Editing a nanobody against Pcc1

A tyrosine sits in a loop of the transcription factor Pcc1 from Thermoprotei, between a serine and an aspartate. Beside it, strands lined with valines, isoleucines and polar residues make up the rest of the site for a 119-residue nanobody.

The target sequence is: MVYKVVIIVGGVSNDLLNTLYSALKPEEFIKAKGINVTINKSYDETKLIIVLEAPTISSIRAVLNSTLRLSKLVIDSIENI

The starting nanobody is: QVQLVESGGGLVQAGGTLKLSCAASGSTSSILSMAWYRQAPGKQRELVASIIIGGSTKYADSVKGRFTISKDNAENTLYLRMNSLKPEDTAVYYCKAETYYDRRFYDYWGQGTQVTVSS

Predicted complex (target, then binder):
């Protein structure tokens, strides 16, 4: 069983989108049992697409929370929030 | 693998209406977003409108209020309703799908359909 969450980030400045991409891209190389993080900018570079995959509800929830937490830190650092 | 076939292009007078269709087949459950692009002679291909799996849409400024993108998920068909057409809208219109399969992202393009708007 593979649970999948797709996060699509759009409607934001290109600078913010590129910073999120750079901050989150290293997550693709973290190895954990059955957990995958795959990140791409759309063809026109207007959206960031993040796909999270995990074997259990507990693990998909954990990786989603980690991804959102890191994303919030990046956003707060740029927007001084 | 996704195949995209556009239809509905043609010749229309300025101020007219056209509805473009893009039929998707193959691994359509892998589609995360779809879009219409256009390319006029001598110009770069540009985004016209896009729609993501959650239903959120985006439009180029030049078409806002005139064009409407929609998707029929049951038929796996993307639409572009074009109202108040202008000669500047003359272009080949391409359908694109952005997909995710086996830990990789893939883009698929249709062959395009010609839209010609006469004054």
């Amino acid at each position: 069983m593979v649970y999948k969450v797709v996060i699509i980030v759009g409607g934001v400045s290109n600078d913010l989108l590129n910073t999120l991409y750079s901050a989150l891209k290293p997550e693709e190389f973290i190895k954990a049992k059955g957990i995958n993080v795959t990140i791409n900018k759309s063809y026109d570079e207007t959206k960031l697409i993040i796909v999270l995959e995990a074997p259990t509800i507990s693990s998909i929830r954990a990786v989603l929370n980690s991804t959102l937490r890191l994303s919030k830190l990046v956003i707060d650092s740029i927007e001084n929030i | 693998q996704v195949q995209l076939v556009e239809s509905g292009g043609g010749l229309v007078q300025a101020g007219g209406t056209l509805k473009l269709s893009c039929a998707a087949s193959g691994s359509t459950s892998s589609i995360l977003s779809m879009a219409w692009y256009r390319q006029a002679p001598g110009k770069q291909r540009e985004l016209v409108a896009s729609i993501i799996i959650g239903g959120s849409t985006k439009y180029a400024d030049s078409v806002k209020g005139r064009f409407t993108i929609s998707k029929d998920n049951a038929e796996n068909t993307l639409y572009l309703r074009m109202n108040s057409l202008k000669p500047e809208d003359t272009a080949v219109y391409y359908c694109k799908a952005e997909t995710y399969y086996d830990r990789r992202f893939y883009d698929y393009w249709g062959q395009g359909t010609q839209v010609t708007v006469s004054s």

All structures and binding outcomes here are computed predictions, and none has been measured. Residues are numbered sequentially along each chain, without an antibody numbering scheme.

That tyrosine is the target's Y43. At the start, the nanobody meets it with framework residues Y37 and W109 and with K96 and E98 of CDR3, while its Y100 and F105 lie across the target's strands. Each variant is made from the best design so far, the incumbent, and compared with it.

1. Give me a call on S33E with K58T: keep, cut, or indifferent? S33 in CDR1 grazes the target's K47, and K58 in CDR2 grazes the target's T46. Keep; predicted binding improves, and both edits enter the incumbent. E33 forms a salt bridge with the target's K47, which loses its bridge to the nanobody's E98, while T58 only brushes that lysine. Adding an acid and removing a base plausibly suits a positively charged neighbor, but neither edit can take the credit alone.

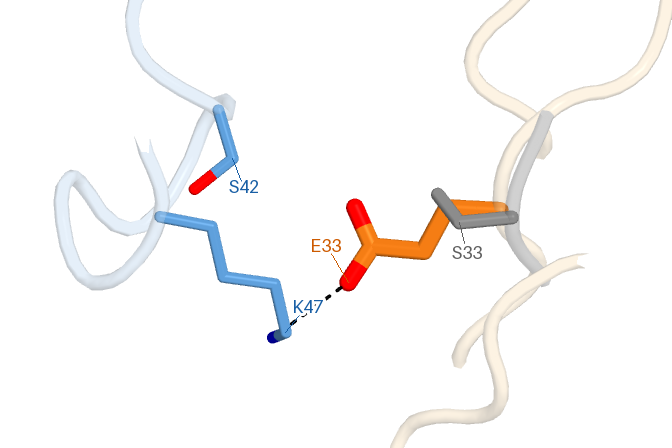
S33E beside target S42 and K47, with the old side chain in gray, the new one in orange and target residues in blue. In every panel, a dashed line is a polar contact in that particular model; some don't hold up in repeat predictions, and the text doesn't count them.

2. What happens to predicted binding if we go with G54N and R103S? G54 in CDR2 has no lasting contact, and R103 in CDR3 rests against the target's N36. Nothing really; it's roughly unchanged, so the incumbent stays. N54 reaches the target's I8, and S103 hydrogen-bonds to the target's E53. Meanwhile, the nanobody's E33 trades its salt bridge for contacts with the target's S42 and Y43 backbone. The gains and losses may simply cancel.

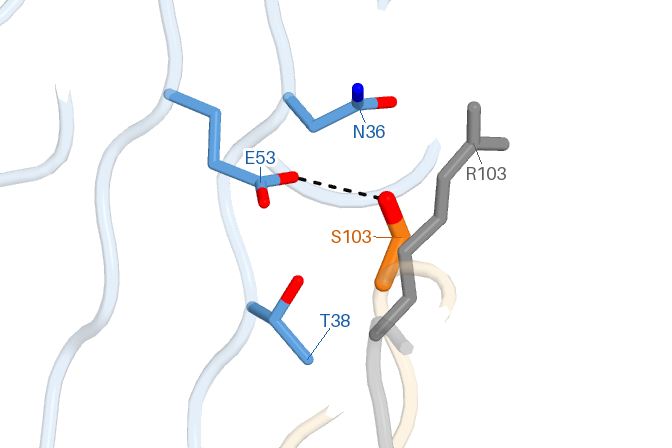
R103S with target N36, T38 and E53.

3. Is R104P an upgrade? R104 sits in CDR3 and makes no consistent contact with the target. No, it is a large predicted downgrade and is dropped. The variant has no reliable modelled placement on Pcc1. Proline restricts the backbone and removes its amide hydrogen, so it may distort the loop that presents the nanobody's R103 and F105.

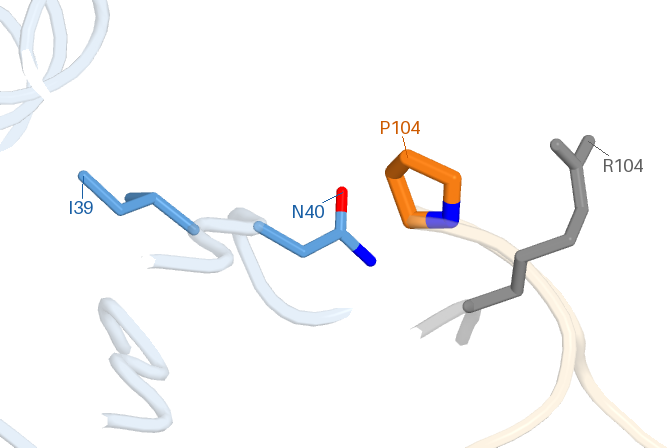
R104P near target I39 and N40, with the variant laid onto the earlier design's pose.

4. True or false: M34Q strengthens predicted binding. M34, in CDR1, has no regular contact with the target. True, predicted binding improves greatly, and this becomes the incumbent. Q34 itself only skims the target's Y43. Next door, the nanobody's E33 gives up its salt bridge, settles against the target's S42 and Y43, and hydrogen-bonds to the Y43 backbone, while the nanobody's Y37 leaves that loop. Position 34 usually faces into a nanobody's core, so the effect may be indirect. Variant 2 shows a similar shift without a gain, so these contacts do not fully explain the result.

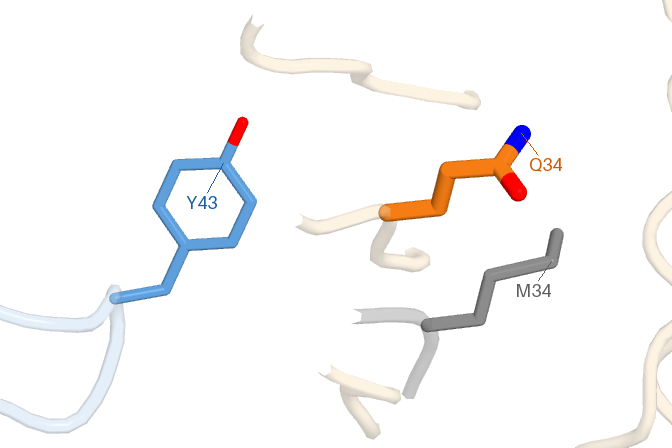
M34Q with target Y43.

5. Keep, cut, or indifferent on F105Q? F105 in CDR3 lies across the target's T38, I39, N40 and V51. Cut; predicted binding worsens sharply. No trustworthy complex emerges. The phenyl ring covers a partly hydrophobic stretch of the strands, and a flexible, polar glutamine probably cannot replace that broad, water-excluding surface.

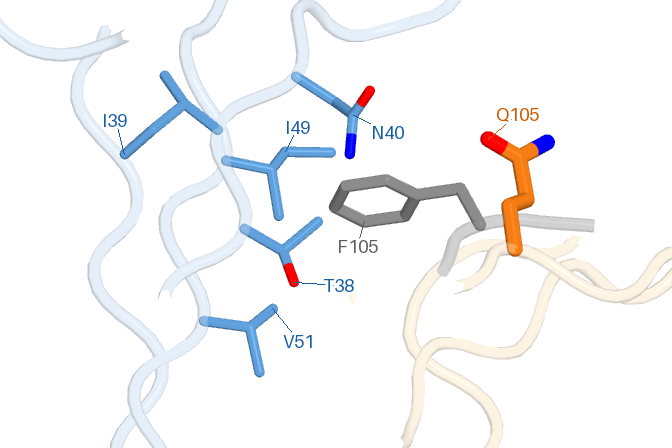
F105Q with target T38, I39, N40, I49 and V51.

6. What happens if we go with L32Y? L32 in CDR1 makes glancing contact with the target's V6, I49 and V51. Predicted binding gets much weaker, and the edit is discarded. The variant cannot be placed on the target with confidence. Although this patch is hydrophobic, it may have too little room for an aromatic ring, and it offers no obvious partner for a hydroxyl.

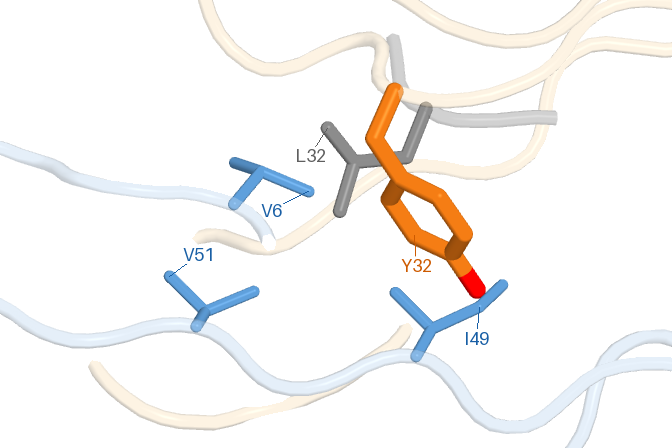
L32Y with target V6, I49 and V51.

7. Is A35I with I52V an upgrade? A35 in CDR1 sits against the target's Y43, and I52 in CDR2 touches the target's I8, K47 and I49. No, the pair is a steep predicted downgrade, and neither edit is kept. The modelled pose is too uncertain to read contacts from. Isoleucine could crowd the tyrosine where alanine fits, while valine shortens the reach toward the strands, but this variant cannot separate the effects.

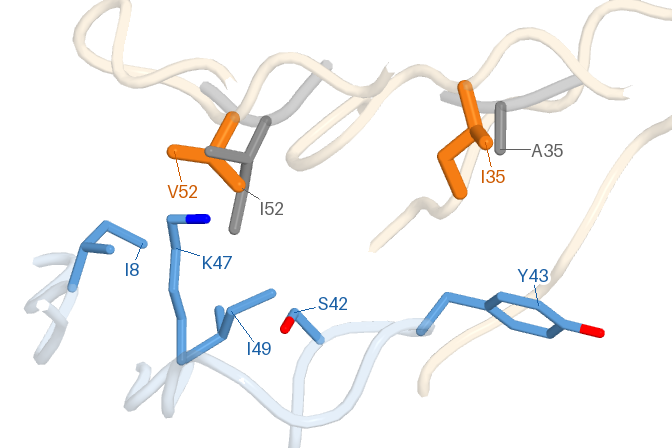
A35I and I52V with target I8, S42, Y43, K47 and I49.

8. True or false: L32F strengthens predicted binding. The incumbent's L32 still just brushes the target's V6, I49 and V51. False; predicted binding gets much weaker, and leucine stays. F32 does press against those residues, but the nanobody's F105 loses the target's V51, and its Y100 loses a hydrogen bond to the target's T38. New hydrogen bonds to the target's Y43 and D44 do not compensate. With both aromatics faring badly here, bulk is the likelier problem than tyrosine's hydroxyl.

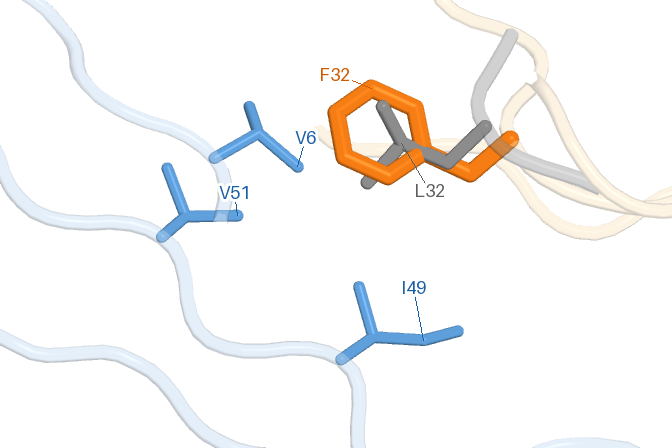
L32F with target V6, I49 and V51.

9. What's the call on K96R: keep, cut, or indifferent? K96, at the base of CDR3, lies against the target's Y43. Cut; predicted binding worsens. R96 keeps that contact, but the nanobody's E33 leaves the target's S42 and Y43 and returns to its salt bridge with the target's K47. The charge is the same, so arginine's broader tip may be disturbing the fit around the tyrosine.

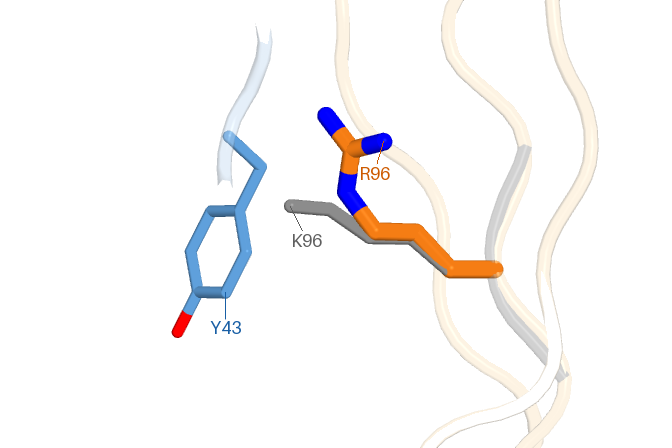
K96R with target Y43, with the old binder laid onto the new pose.

10. What happens to predicted binding with E98R? E98 in CDR3 hydrogen-bonds to the target's N40, touches the target's Y43 and bonds to it through the backbone. It improves, giving a new incumbent. R98 keeps the tyrosine contacts and swaps the N40 bond for one to the target's K41 backbone. The nanobody's A97 and R103 gain backbone hydrogen bonds to the target's Y43 and T38, respectively, and its E33 reaches the target's I49, though its Y100 loses a bond to T38. Removing an acid near the nanobody's own E33 may let the loops settle better.

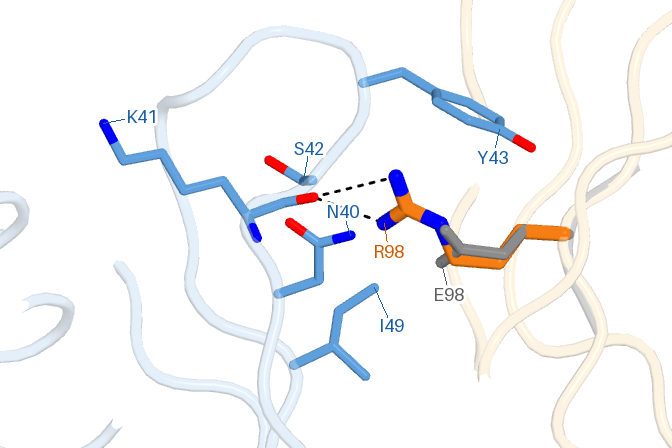
E98R with target N40, K41, S42, Y43 and I49.

11. Is R98L an upgrade? R98 holds the target's Y43 and hydrogen-bonds to the target's K41 backbone. No, the prediction is more of a sidegrade, so arginine stays. L98 retains the tyrosine contacts but loses the K41 bond, and the nanobody's R103 loses its bond to the target's T38. Since a neutral side chain does about as well, the previous gain probably owes more to removing glutamate than to adding positive charge.

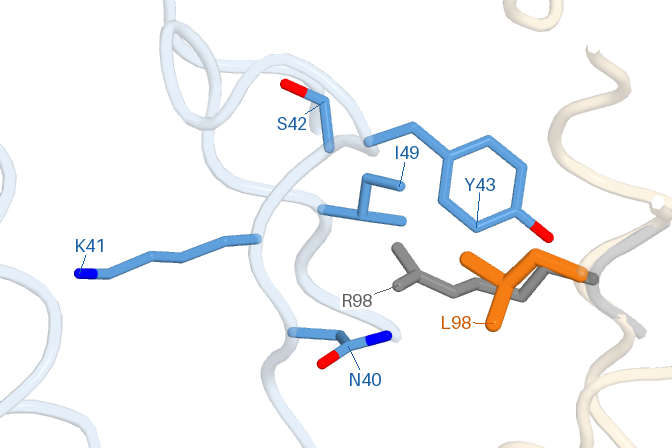
R98L with target N40, K41, S42, Y43 and I49.

12. True or false: R103H strengthens predicted binding. R103 in CDR3 leans on the target's N36 and makes a backbone hydrogen bond to the target's T38. False; predicted binding is essentially unchanged, and the incumbent stands. H103 keeps those contacts and adds hydrogen bonds to the target's N36 and E53. At this polar edge, such bonds may do little more than replace bonds to water.

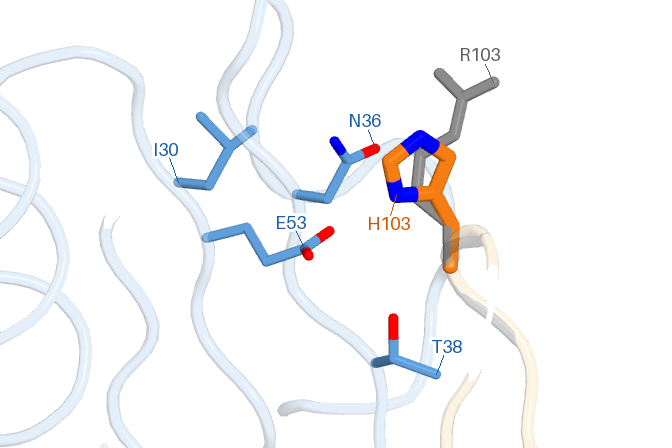
R103H with target I30, N36, T38 and E53.

13. Give me a call on S56T: keep, cut, or indifferent? S56 in CDR2 is in faint contact with the target's K47. Indifferent; predicted binding is flat, so serine remains. T56 rests more fully against the lysine, but an extra methyl beside a flexible side chain probably buries too little to matter.

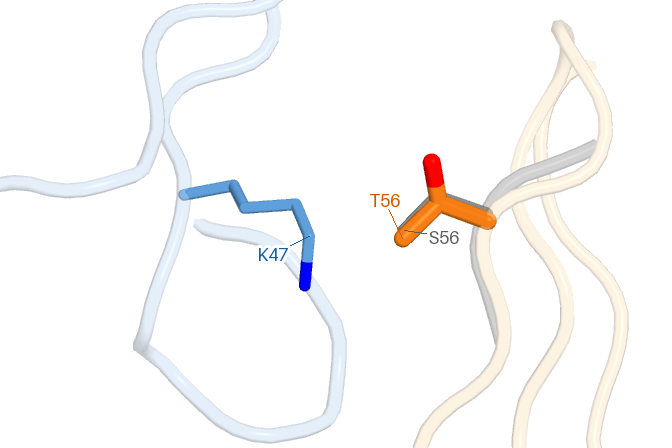
S56T with target K47.

14. What happens if we go with S56H? This replaces the same serine at the fringe of the target's K47. Predicted binding hardly moves, and the edit is not adopted. H56 lies against the lysine with no other change in contacts, suggesting spare room here but little reward for filling it.

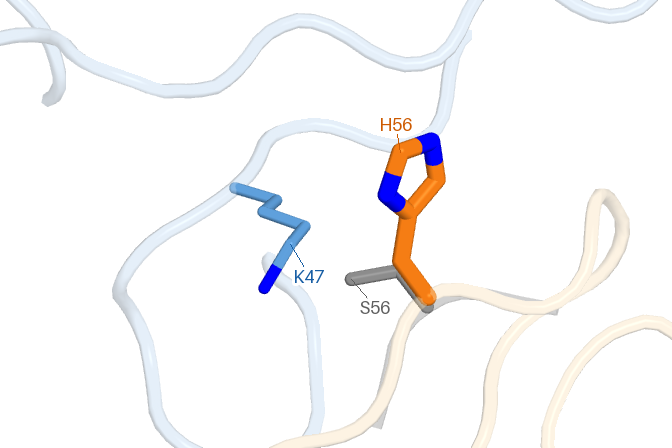
S56H with target K47.

15. Is I53T an upgrade? I53 in CDR2 covers the target's V6 and I8. No, it is a predicted sidegrade, and isoleucine stays. T53 keeps the I8 contact and lets go of V6. Threonine preserves the branched shape and a methyl group, which may be enough for this hydrophobic patch.

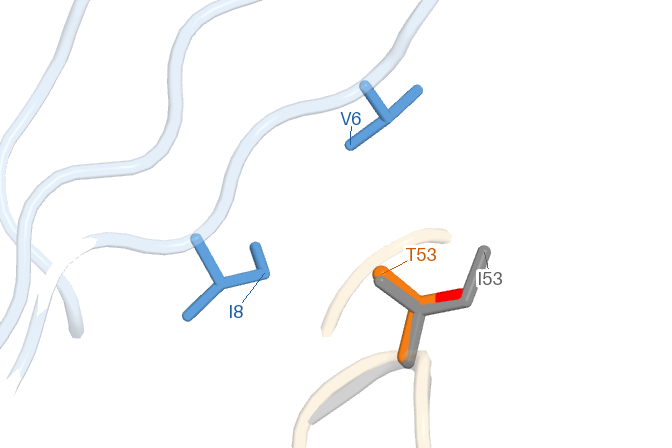
I53T with target V6 and I8.

16. True or false: S56G strengthens predicted binding. S56 still offers only its light touch on the target's K47. False; predicted binding is about the same, and the incumbent holds. G56 has no persistent target contact. With glycine, serine, threonine and histidine all comparable, this side chain appears to contribute little.

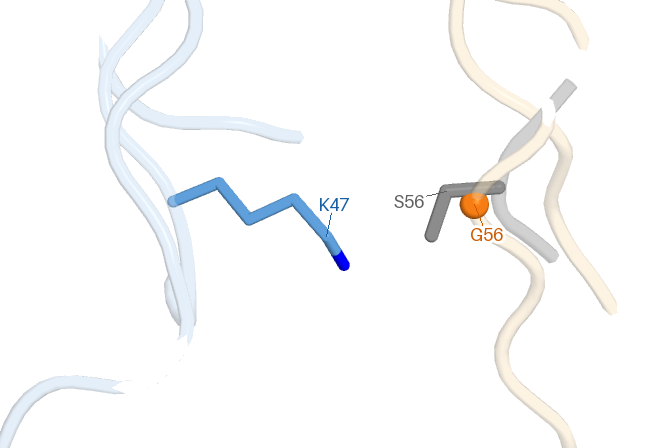
S56G with target K47.

17. Keep, cut, or indifferent on I52E? I52 in CDR2 sits against the target's I8, K47 and I49. Indifferent; predicted binding is flat, so the edit is left out. E52 touches only the lysine, with no salt bridge. Favorable charge may offset the lost hydrophobic contacts, or those contacts may matter little. This tolerance casts suspicion on A35I in variant 7, without proving it responsible.

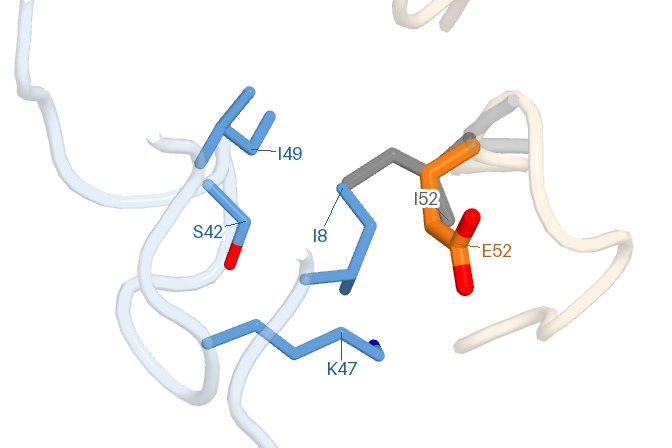
I52E with target I8, S42, K47 and I49.

18. What happens to predicted binding if we go with T58S? In the incumbent, T58 in CDR2 touches the target's D44 and hydrogen-bonds to it. It stays roughly level, and threonine remains. S58 makes the same contacts, which suggests that the hydroxyl serves the aspartate and the methyl is dispensable.

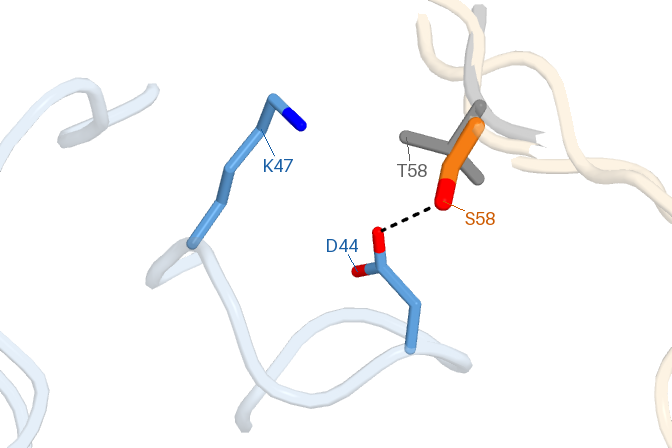
T58S with target D44 and K47.

The best design is variant 10, which carries S33E, M34Q, K58T and E98R. Its modelled interface is confident, and its predicted binding is far better than the starting nanobody's.

Its sequence is: QVQLVESGGGLVQAGGTLKLSCAASGSTSSILEQAWYRQAPGKQRELVASIIIGGSTTYADSVKGRFTISKDNAENTLYLRMNSLKPEDTAVYYCKARTYYDRRFYDYWGQGTQVTVSS

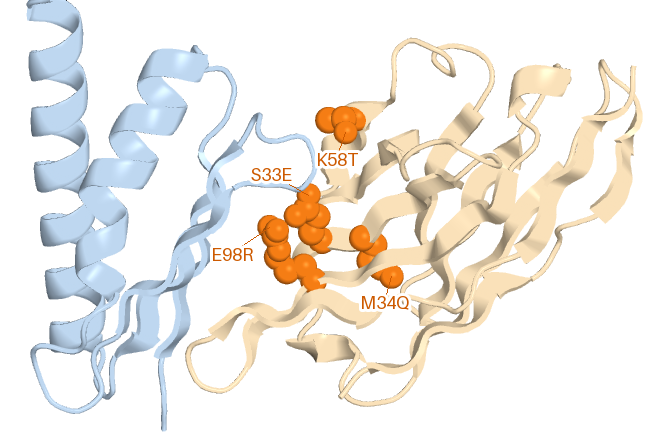
The final complex, with the target in pale blue, the nanobody in pale orange and side chains that differ from the start as orange spheres.

So what does Pcc1 want from a binder? The predictions favor a close fit around the target's Y43, supplied by the nanobody's E33, A35, K96 and R98, with hydrogen bonds from the A97 backbone and D107. They favor lysine over arginine at 96, arginine or leucine over glutamate at 98, and glutamine over methionine at 34, although that residue hardly meets the target. A small hydroxyl side chain at 58 suits the target's neighboring D44.

On the strands, the predictions favor keeping the nanobody's F105 ring over the target's T38, I39, N40, I49 and V51, with a modest aliphatic residue such as leucine at nanobody position 32. The nanobody's Y100 also spans the target's K4, T38, V51 and E53, though no variant tests it. Nanobody positions 53, 56 and 103 tolerate the edits tried, and 52 accepts glutamate, but none of these edits brings a predicted gain. The things to avoid are aromatics at 32, proline at 104, glutamine at 105, and the pairing of A35I with I52V.